Designing an antibody Fv against Immunity protein 30

The target is Immunity protein 30 from Pseudomonadota, possibly a single domain of it. Its site is mostly helical, with hydrophobic side chains bordered by charged ones.

Target sequence: MNRIDLINQLAAISQSDDIIELTAALIDSLSSSSPGVEMLDPILRFMESHPDWDFGLPGPLVHFVEKFYRRGYEEELLKSVQRRPTAHTAWMLNRIINGEKDAITKAKLIGVMQNASQNPSIDSATLERINHFLSLHQQ

Starting design: VH: QVQLQQSGTELVMPGASVKMSCKASGYTFILYDMHWVKQRPGQGLEWIGSILSLNGFISHNEKFKGKATLTVDESSSTAYMQLSSLTSEDSAVYFCSRSLIFSSSMDYWGQGTSVTVSS VL: DIVLTQSPAILSVSPGERVSFSCRASQNIGDNLHWYQQRTNESPRLIIKYASTLESGIPSRFSGSGSGTDFTLSINSVESEDIADYYCQQSKSEPYTFGGGTKLELK

In silico complex, binder last:
Amino acid sequence: MNRIDLINQLAAISQSDDIIELTAALIDSLSSSSPGVEMLDPILRFMESHPDWDFGLPGPLVHFVEKFYRRGYEEELLKSVQRRPTAHTAWMLNRIINGEKDAITKAKLIGVMQNASQNPSIDSATLERINHFLSLHQQ
Amino acid sequence: QVQLQQSGTELVMPGASVKMSCKASGYTFILYDMHWVKQRPGQGLEWIGSILSLNGFISHNEKFKGKATLTVDESSSTAYMQLSSLTSEDSAVYFCSRSLIFSSSMDYWGQGTSVTVSS
Amino acid sequence: DIVLTQSPAILSVSPGERVSFSCRASQNIGDNLHWYQQRTNESPRLIIKYASTLESGIPSRFSGSGSGTDFTLSINSVESEDIADYYCQQSKSEPYTFGGGTKLELK
């Protein structure tokens, strides 16, 4: 499966489908093709364009993207959150913040989440989720 | 494509100040720390500090506190370093480099600015 | 400050030979160790991040290993373009520090 095939198969998923089942099958097919980090961007952009869809907790798309930890995941996630945060990507960023031991790096990552709350395209549910996460880090 | 373009060679007198620039292009400027690194002739690399334009956060190597002043202009995607009270110990090539705010591996470097302090 | 000690100072090898560069940290830094190549009159170039992750665009003959305090950069078949100084850098704590470097030269 190449990048264009992935984009086309994601685009064929509708909200009336079983999103978790279909994304799990898509990820299984993608994983068998030895995918590189270039596959993260289309998946993240798909999530950005469907902020009200439930992809799971965390679900197949998030699990796949997070496997690229230290292999490009962090950069792609930060770019995605800056373009347009969603409840899923804000939660993914919050997982990184919670795991960060270095106080300086943690403060920088909290800064990214604060900047995301000012995004002009943010939906109210995502903003509420971000404000909750920010309140947890104000201690 | 990512580029870091540094300002040109400086020949300066002892006791003076110099301000050099590092213009960034091809990436999301606010997500990356800009680092400054000193290399004296025939010697290794020494980290001076970093600045993040997102929130103005500055980190300094204590050795360079008072010597180096880091600033950034987000609107032009340009980082600056000013060196003050120059001595022969400050004669070096100074690099800018970037890292993602989560990582401190410096994946892109400028071409360097040579500073020569002559008496 | 965390001190990084690189050895040896100079490596002299023939083309096609395997070479290894050593970097030792003064305290446990986990895998927060990165390797740079610097050719004469050039800026440093990131080759390995987090001890063992090959940077995009770097030839597969380069590899890195180690964790904690002892780290190794390897080139499994040296080419003439690999003539450079090699530096390790830690990112465990500020100030970030570099090793003193190892010069690779061909016989």

H: and L: mark the binder's heavy and light chains, and unprefixed residues are the target's. Numbering is sequential along each chain. All structures and binding effects here come from computation, not experiment.

Initially, the heavy-chain loops cover Leu78, Leu109 and Val112 and meet Glu75 and Lys108, while the light chain reaches Arg70 in a loop. Each round modifies the incumbent, the best design so far.

Round 1. What does H:Ile30→Asp / L:Asp31→Leu do in the two CDR1 loops? Prediction: computed binding goes down sharply. In the incumbent, H:Ile30 rests against Gln82 and L:Asp31 forms a salt bridge with Arg70, which leucine cannot do. The variant has no reliable placement, and neither substitution can be blamed alone.

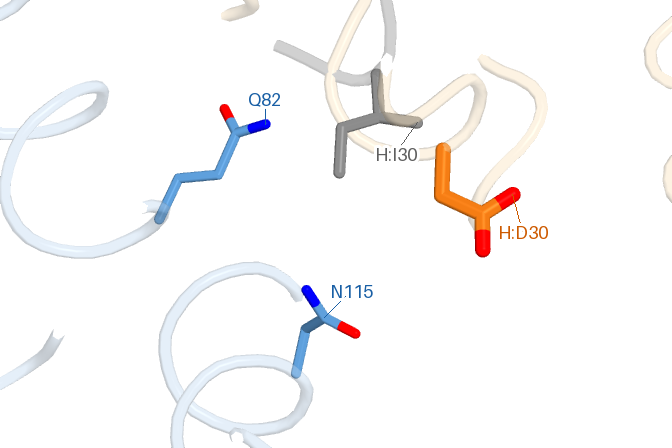
H:Ile30→Asp near Gln82 and Asn115, with the old side chain gray, the new one orange and target residues blue. The close-ups each come from a single predicted structure, whose polar contacts are dashed; the discussion ignores those that don't recur across predictions.

Round 2. How does L:Asp31→His fare by itself? Prediction: the variant is expected to be a much weaker binder. Again, the complex cannot be modelled with confidence. Histidine is polar but lacks the negative charge, suggesting that pairing with Arg70 helps anchor the light chain.

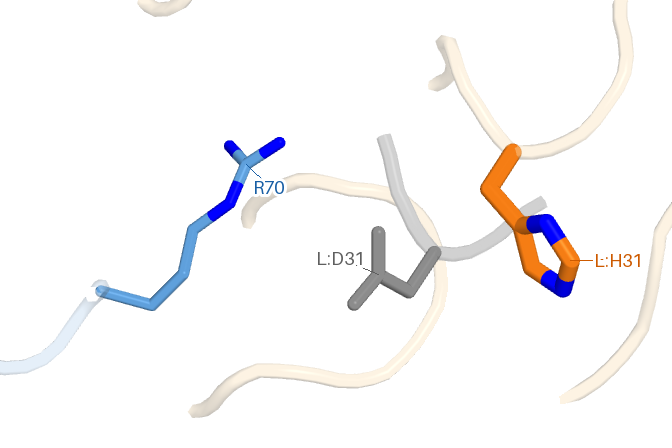
L:Asp31→His beside Arg70.

Round 3. What follows from H:Phe57→Ile / H:Phe102→Val, in CDR-H2 and CDR-H3? Prediction: this design is predicted to bind far more tightly, and becomes the incumbent. H:Ile57 keeps Lys108 and trades Ile104 for Ala107. H:Val102 retains Glu74 and Leu109 but gives up Ile96. Smaller branched side chains may fit the helical surface better than rings, though their separate contributions are unknown.

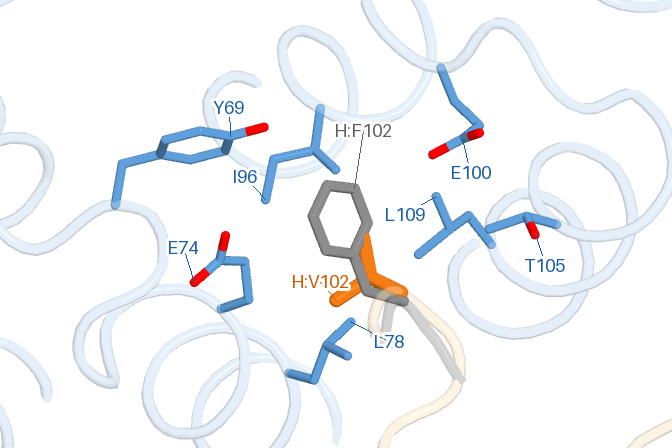
H:Phe102→Val with nearby residues, including Glu74, Ile96 and Leu109.

Round 4. What is the effect of H:Leu54→Phe in CDR-H2? Prediction: computed binding falls a long way. Leucine lies against Gly111, Val112 and Asn115, whereas phenylalanine keeps only Gly111. H:Ile30 also leaves Gln82, and H:Ile57 leaves Lys108. The ring probably fits this spot poorly and displaces neighbouring contacts.

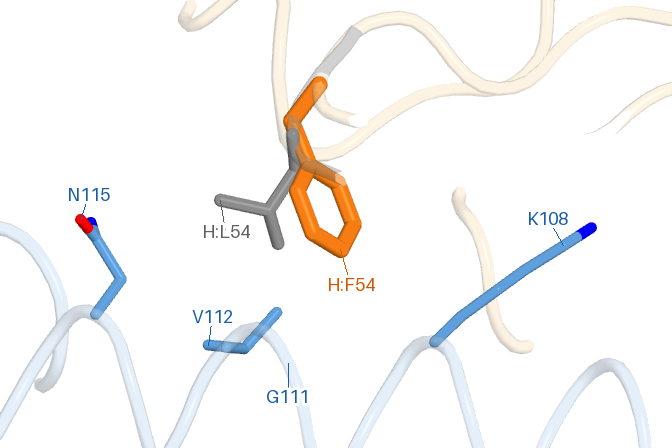
H:Leu54→Phe with Lys108, Gly111, Val112 and Asn115.

Round 5. How does H:Asp33→Arg in CDR-H1 affect binding? Prediction: the Fv is expected to bind much more weakly. The aspartate packs against Lys108 and forms a salt bridge with it. With arginine, the binder adopts a different pose, where this residue only grazes Leu22 and Ala25. Replacing attraction to Lys108 with repulsion is the likely cause.

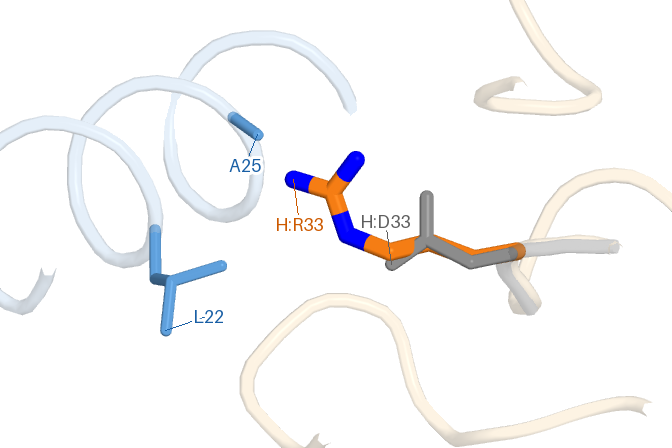
H:Asp33→Arg near Leu22 and Ala25, with the old binder laid onto the new pose.

Round 6. What comes of H:Ile57→Glu / H:Ser59→Phe / H:Arg98→Tyr / L:Tyr50→Trp? Prediction: a far weaker binder is expected. None of the new heavy-chain residues holds a lasting contact. CDR-H2 loses H:Ile57's packing and H:Ser59's faint touch on Ile104, while CDR-H3 loses H:Arg98's salt bridge to Glu75. In CDR-L2, tryptophan lies against Arg70 as tyrosine did. H:Ile30 gains Asn115, but H:Tyr32 stops packing against Glu75. The loosened hold on Glu75 plausibly contributes.

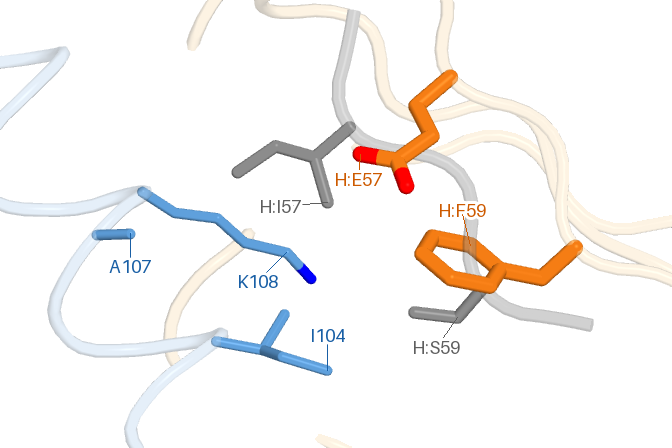
H:Ile57→Glu / H:Ser59→Phe with Ile104, Ala107 and Lys108.

Round 7. Where does H:Leu31→Ile / H:Ser59→Asp / H:Ile101→Val / L:Asp31→Ile lead? Prediction: computed binding drops steeply. H:Ile31 preserves the CDR-H1 contacts with Leu78, Lys79 and Val112, but the shorter H:Val101 in CDR-H3 loses Leu78 and Leu109, keeping Lys108. L:Ile31 touches Arg70 without a salt bridge. H:Asp59 packs against Ile104 but, along with L:Glu94, sits near the like-charged Asp102. These changes apparently outweigh new contacts from H:Thr28 to Gln82 and a hydrogen bond from L:Tyr50 to Arg70.

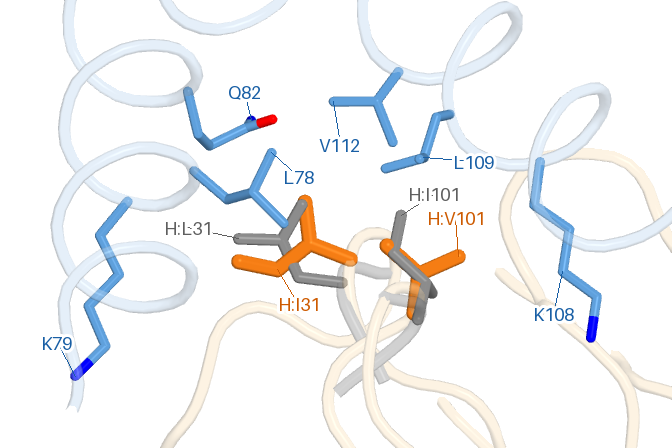
H:Leu31→Ile / H:Ile101→Val with residues including Leu78, Lys108, Leu109 and Val112.

Round 8. What about H:Asp33→Phe / H:Leu52→Val / H:Ile101→Ala / L:Thr53→Ile? Prediction: this variant is predicted to bind far more weakly. H:Phe33 meets Ile104 and Lys108 but cannot form the salt bridge. H:Ala101 falls short of Leu78 and Leu109, and H:Ile30 leaves Gln82. H:Val52 in CDR-H2 stays on Lys108. Firmer packing by L:Ile53 in CDR-L2 against Arg70 and Arg71, and a hydrogen bond from H:Asn55 to the Ala107 backbone, seem insufficient compensation.

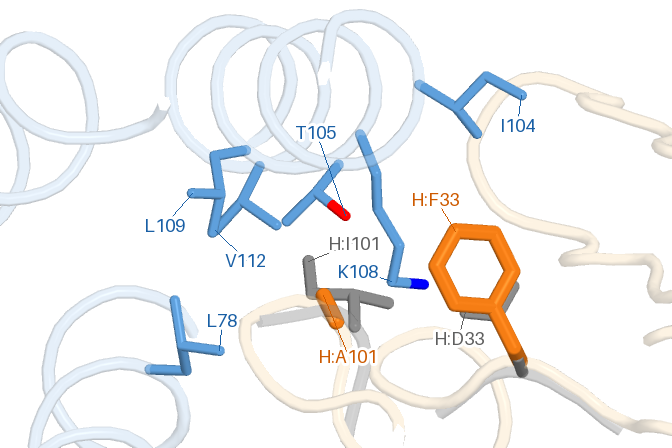
H:Ile101→Ala / H:Asp33→Phe with residues including Leu78, Ile104, Lys108 and Leu109.

Round 9. What does H:Leu52→Phe do alone? Prediction: the result is expected to be a stronger binder, and takes over as incumbent. Both side chains lie against Lys108, but a ring may cover the lysine's hydrocarbon stem better. H:Asn55 gains a hydrogen bond to the Ala107 backbone, while H:Ile101 loses Leu78.

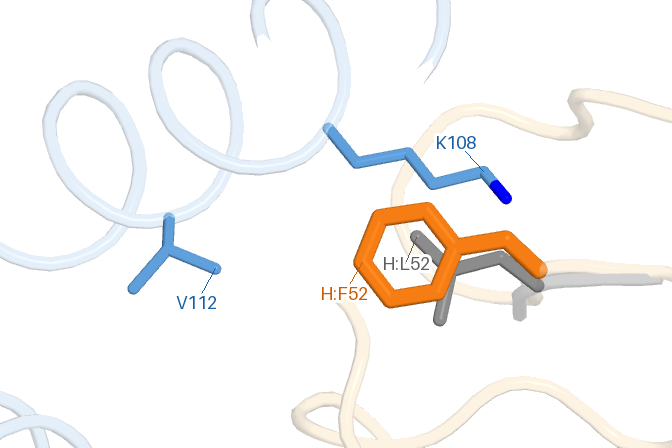
H:Leu52→Phe beside Lys108 and Val112.

Round 10. How does L:Ile29→Val in CDR-L1 compare? Prediction: computed binding is essentially unchanged, so the incumbent stays. Neither side chain contacts the target consistently, which probably explains why this conservative trim matters little.

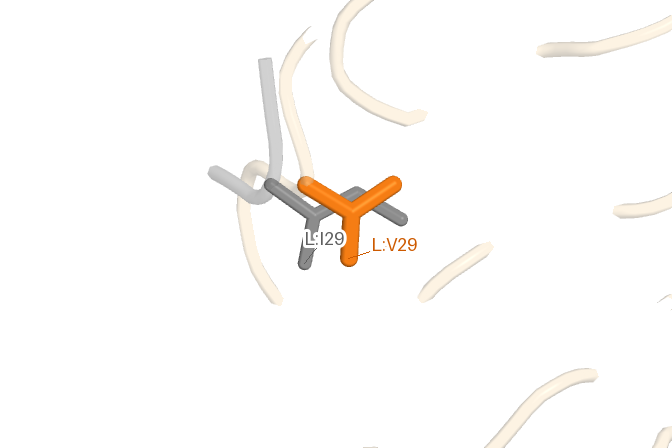
L:Ile29→Val, with no target residue close enough to draw.

Round 11. What results from H:Tyr32→Arg / H:Asn55→His / H:Ser59→Asp / L:Tyr50→Gln? Prediction: computed binding goes down greatly. No trustworthy pose emerges, so the new contacts are unknown. The replaced residues supplied hydrogen bonds to Glu75 (H:Tyr32, in CDR-H1) and the Ala107 backbone (H:Asn55), plus packing against Arg70 (L:Tyr50). Disturbing all these together may be too much.

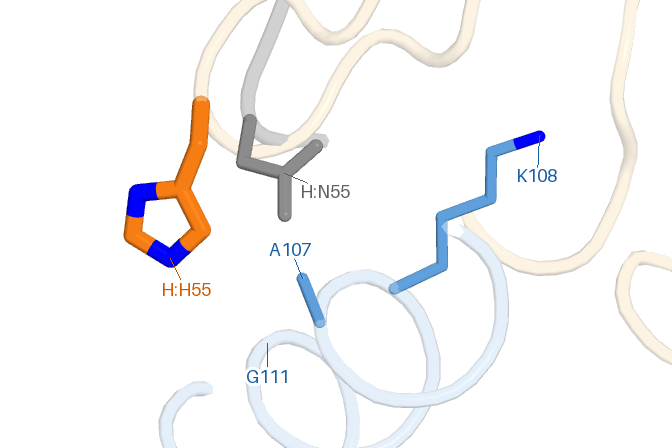
H:Asn55→His with Ala107, Lys108 and Gly111.

Round 12. How does H:Leu31→Phe / H:Asp33→Gln / H:Ile57→Gln / H:Ser59→Val perform? Prediction: a much weaker binder is expected. H:Phe31 trades Val112 for Gln82. H:Gln33 offers Lys108 a hydrogen bond instead of a salt bridge, and H:Gln57 merely brushes Ile104 and Lys108, although H:Val59 settles against Ile104. Elsewhere, H:Leu54 loses Asn115, H:Asn55 its hydrogen bond and H:Arg98 its salt bridge, while L:Glu94 approaches Asp102. The damage appears widely shared.

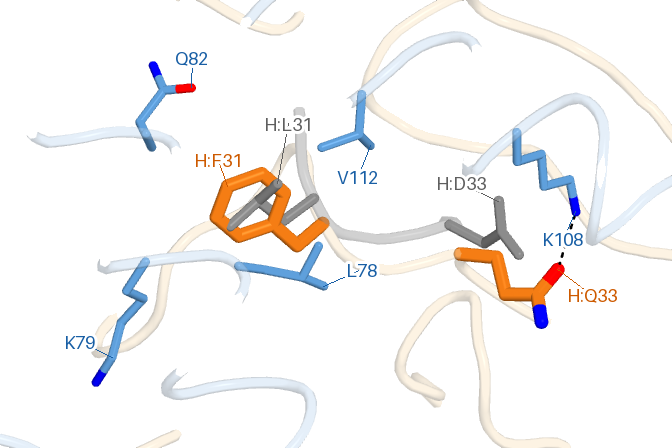
H:Leu31→Phe / H:Asp33→Gln with Leu78, Lys79, Gln82, Lys108 and Val112.

Round 13. What happens with H:Thr28→Gly / H:Tyr32→Gln / H:Phe52→Val / H:Ser59→Thr? Prediction: the design is predicted to bind much more weakly. Its placement is too uncertain to read contacts from. H:Thr28 in CDR-H1 and H:Ser59 only skim the target, so losing the rings against Glu75 and Lys108 is the likelier, though unproven, explanation.

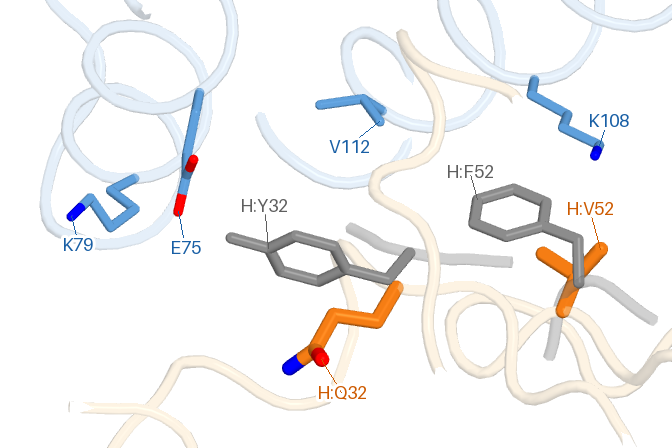
H:Phe52→Val / H:Tyr32→Gln with Glu75, Lys79, Lys108 and Val112.

Round 14. What is the effect of H:Gly56→Ser / L:Ser91→Val, in CDR-H2 and CDR-L3? Prediction: computed binding stays about level, and the incumbent remains. Neither position maintains contact with the target before or after, consistent with their tolerating this change.

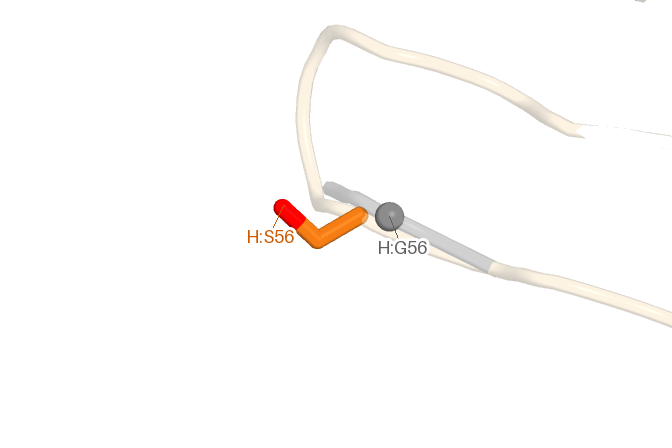
H:Gly56→Ser, with no target residue within drawing range.

Round 15. What does H:Val102→Thr / L:Ile29→Val / L:Ser91→Val / L:Glu94→Leu yield? Prediction: computed binding goes up, making this the incumbent. H:Thr102, similar to valine in shape but more polar, keeps Leu109 and releases Glu74, while H:Ile101 regains Leu78. L:Leu94 in CDR-L3 grazes Ile104 as glutamate did, but removes a charge that approached Asp102 in other variants. Both light-chain valines remain out of contact and looked neutral earlier, so H:Thr102 or L:Leu94 may be responsible, though neither is tested alone.

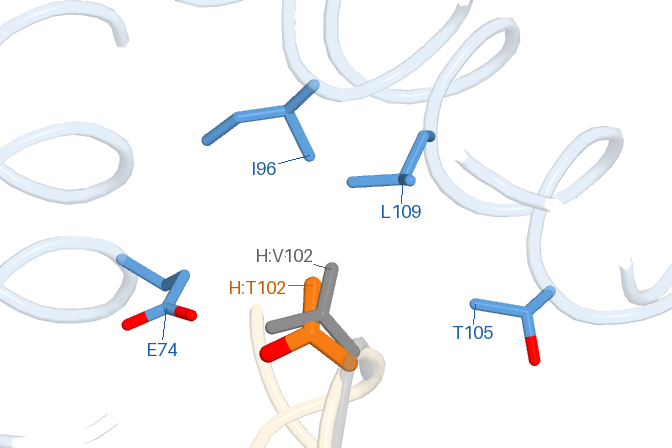
H:Val102→Thr with Glu74, Ile96, Thr105 and Leu109.

The best design carries the substitutions of rounds 3, 9 and 15. It is predicted to bind far more tightly than the start, with a confidently modelled interface, although H:Asp107 sits near the like-charged Glu75.

Final design: VH: QVQLQQSGTELVMPGASVKMSCKASGYTFILYDMHWVKQRPGQGLEWIGSIFSLNGIISHNEKFKGKATLTVDESSSTAYMQLSSLTSEDSAVYFCSRSLITSSSMDYWGQGTSVTVSS VL: DIVLTQSPAILSVSPGERVSFSCRASQNVGDNLHWYQQRTNESPRLIIKYASTLESGIPSRFSGSGSGTDFTLSINSVESEDIADYYCQQVKSLPYTFGGGTKLELK

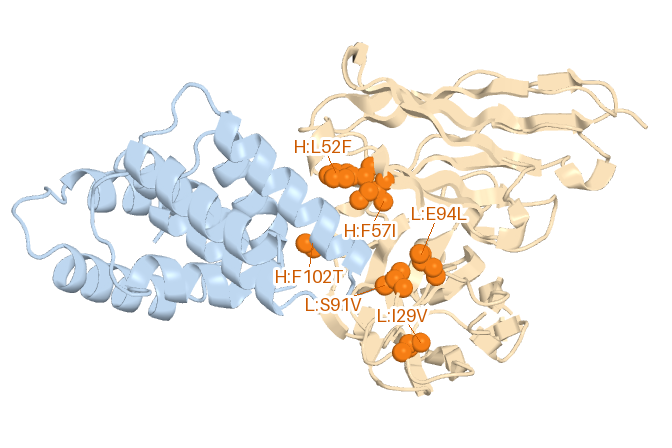
The whole final complex, with the target pale blue, the binder pale orange and side chains that differ from the start as orange spheres.

What does this target want? The predictions favor aspartate at H:33 for Lys108 and at L:31 for Arg70, each supported by a single substitution. They also favor leucine at H:54 against Val112 and Asn115, and phenylalanine at H:52 against Lys108.

Evidence from combined substitutions supports H:Tyr32 and H:Arg98 at Glu75, H:Asn55 at the Ala107 backbone, and compact branched side chains at H:57 and H:102. H:Leu31, H:Ile101 and the never-varied H:Leu100 supply hydrophobic cover around Leu78, while L:Tyr50 lies against Arg70.

The predictions argue against removing either aspartate's charge or placing phenylalanine at H:54. More tentatively, they discourage shortening H:Ile101, replacing H:Tyr32 and bringing acidic side chains close to Asp102.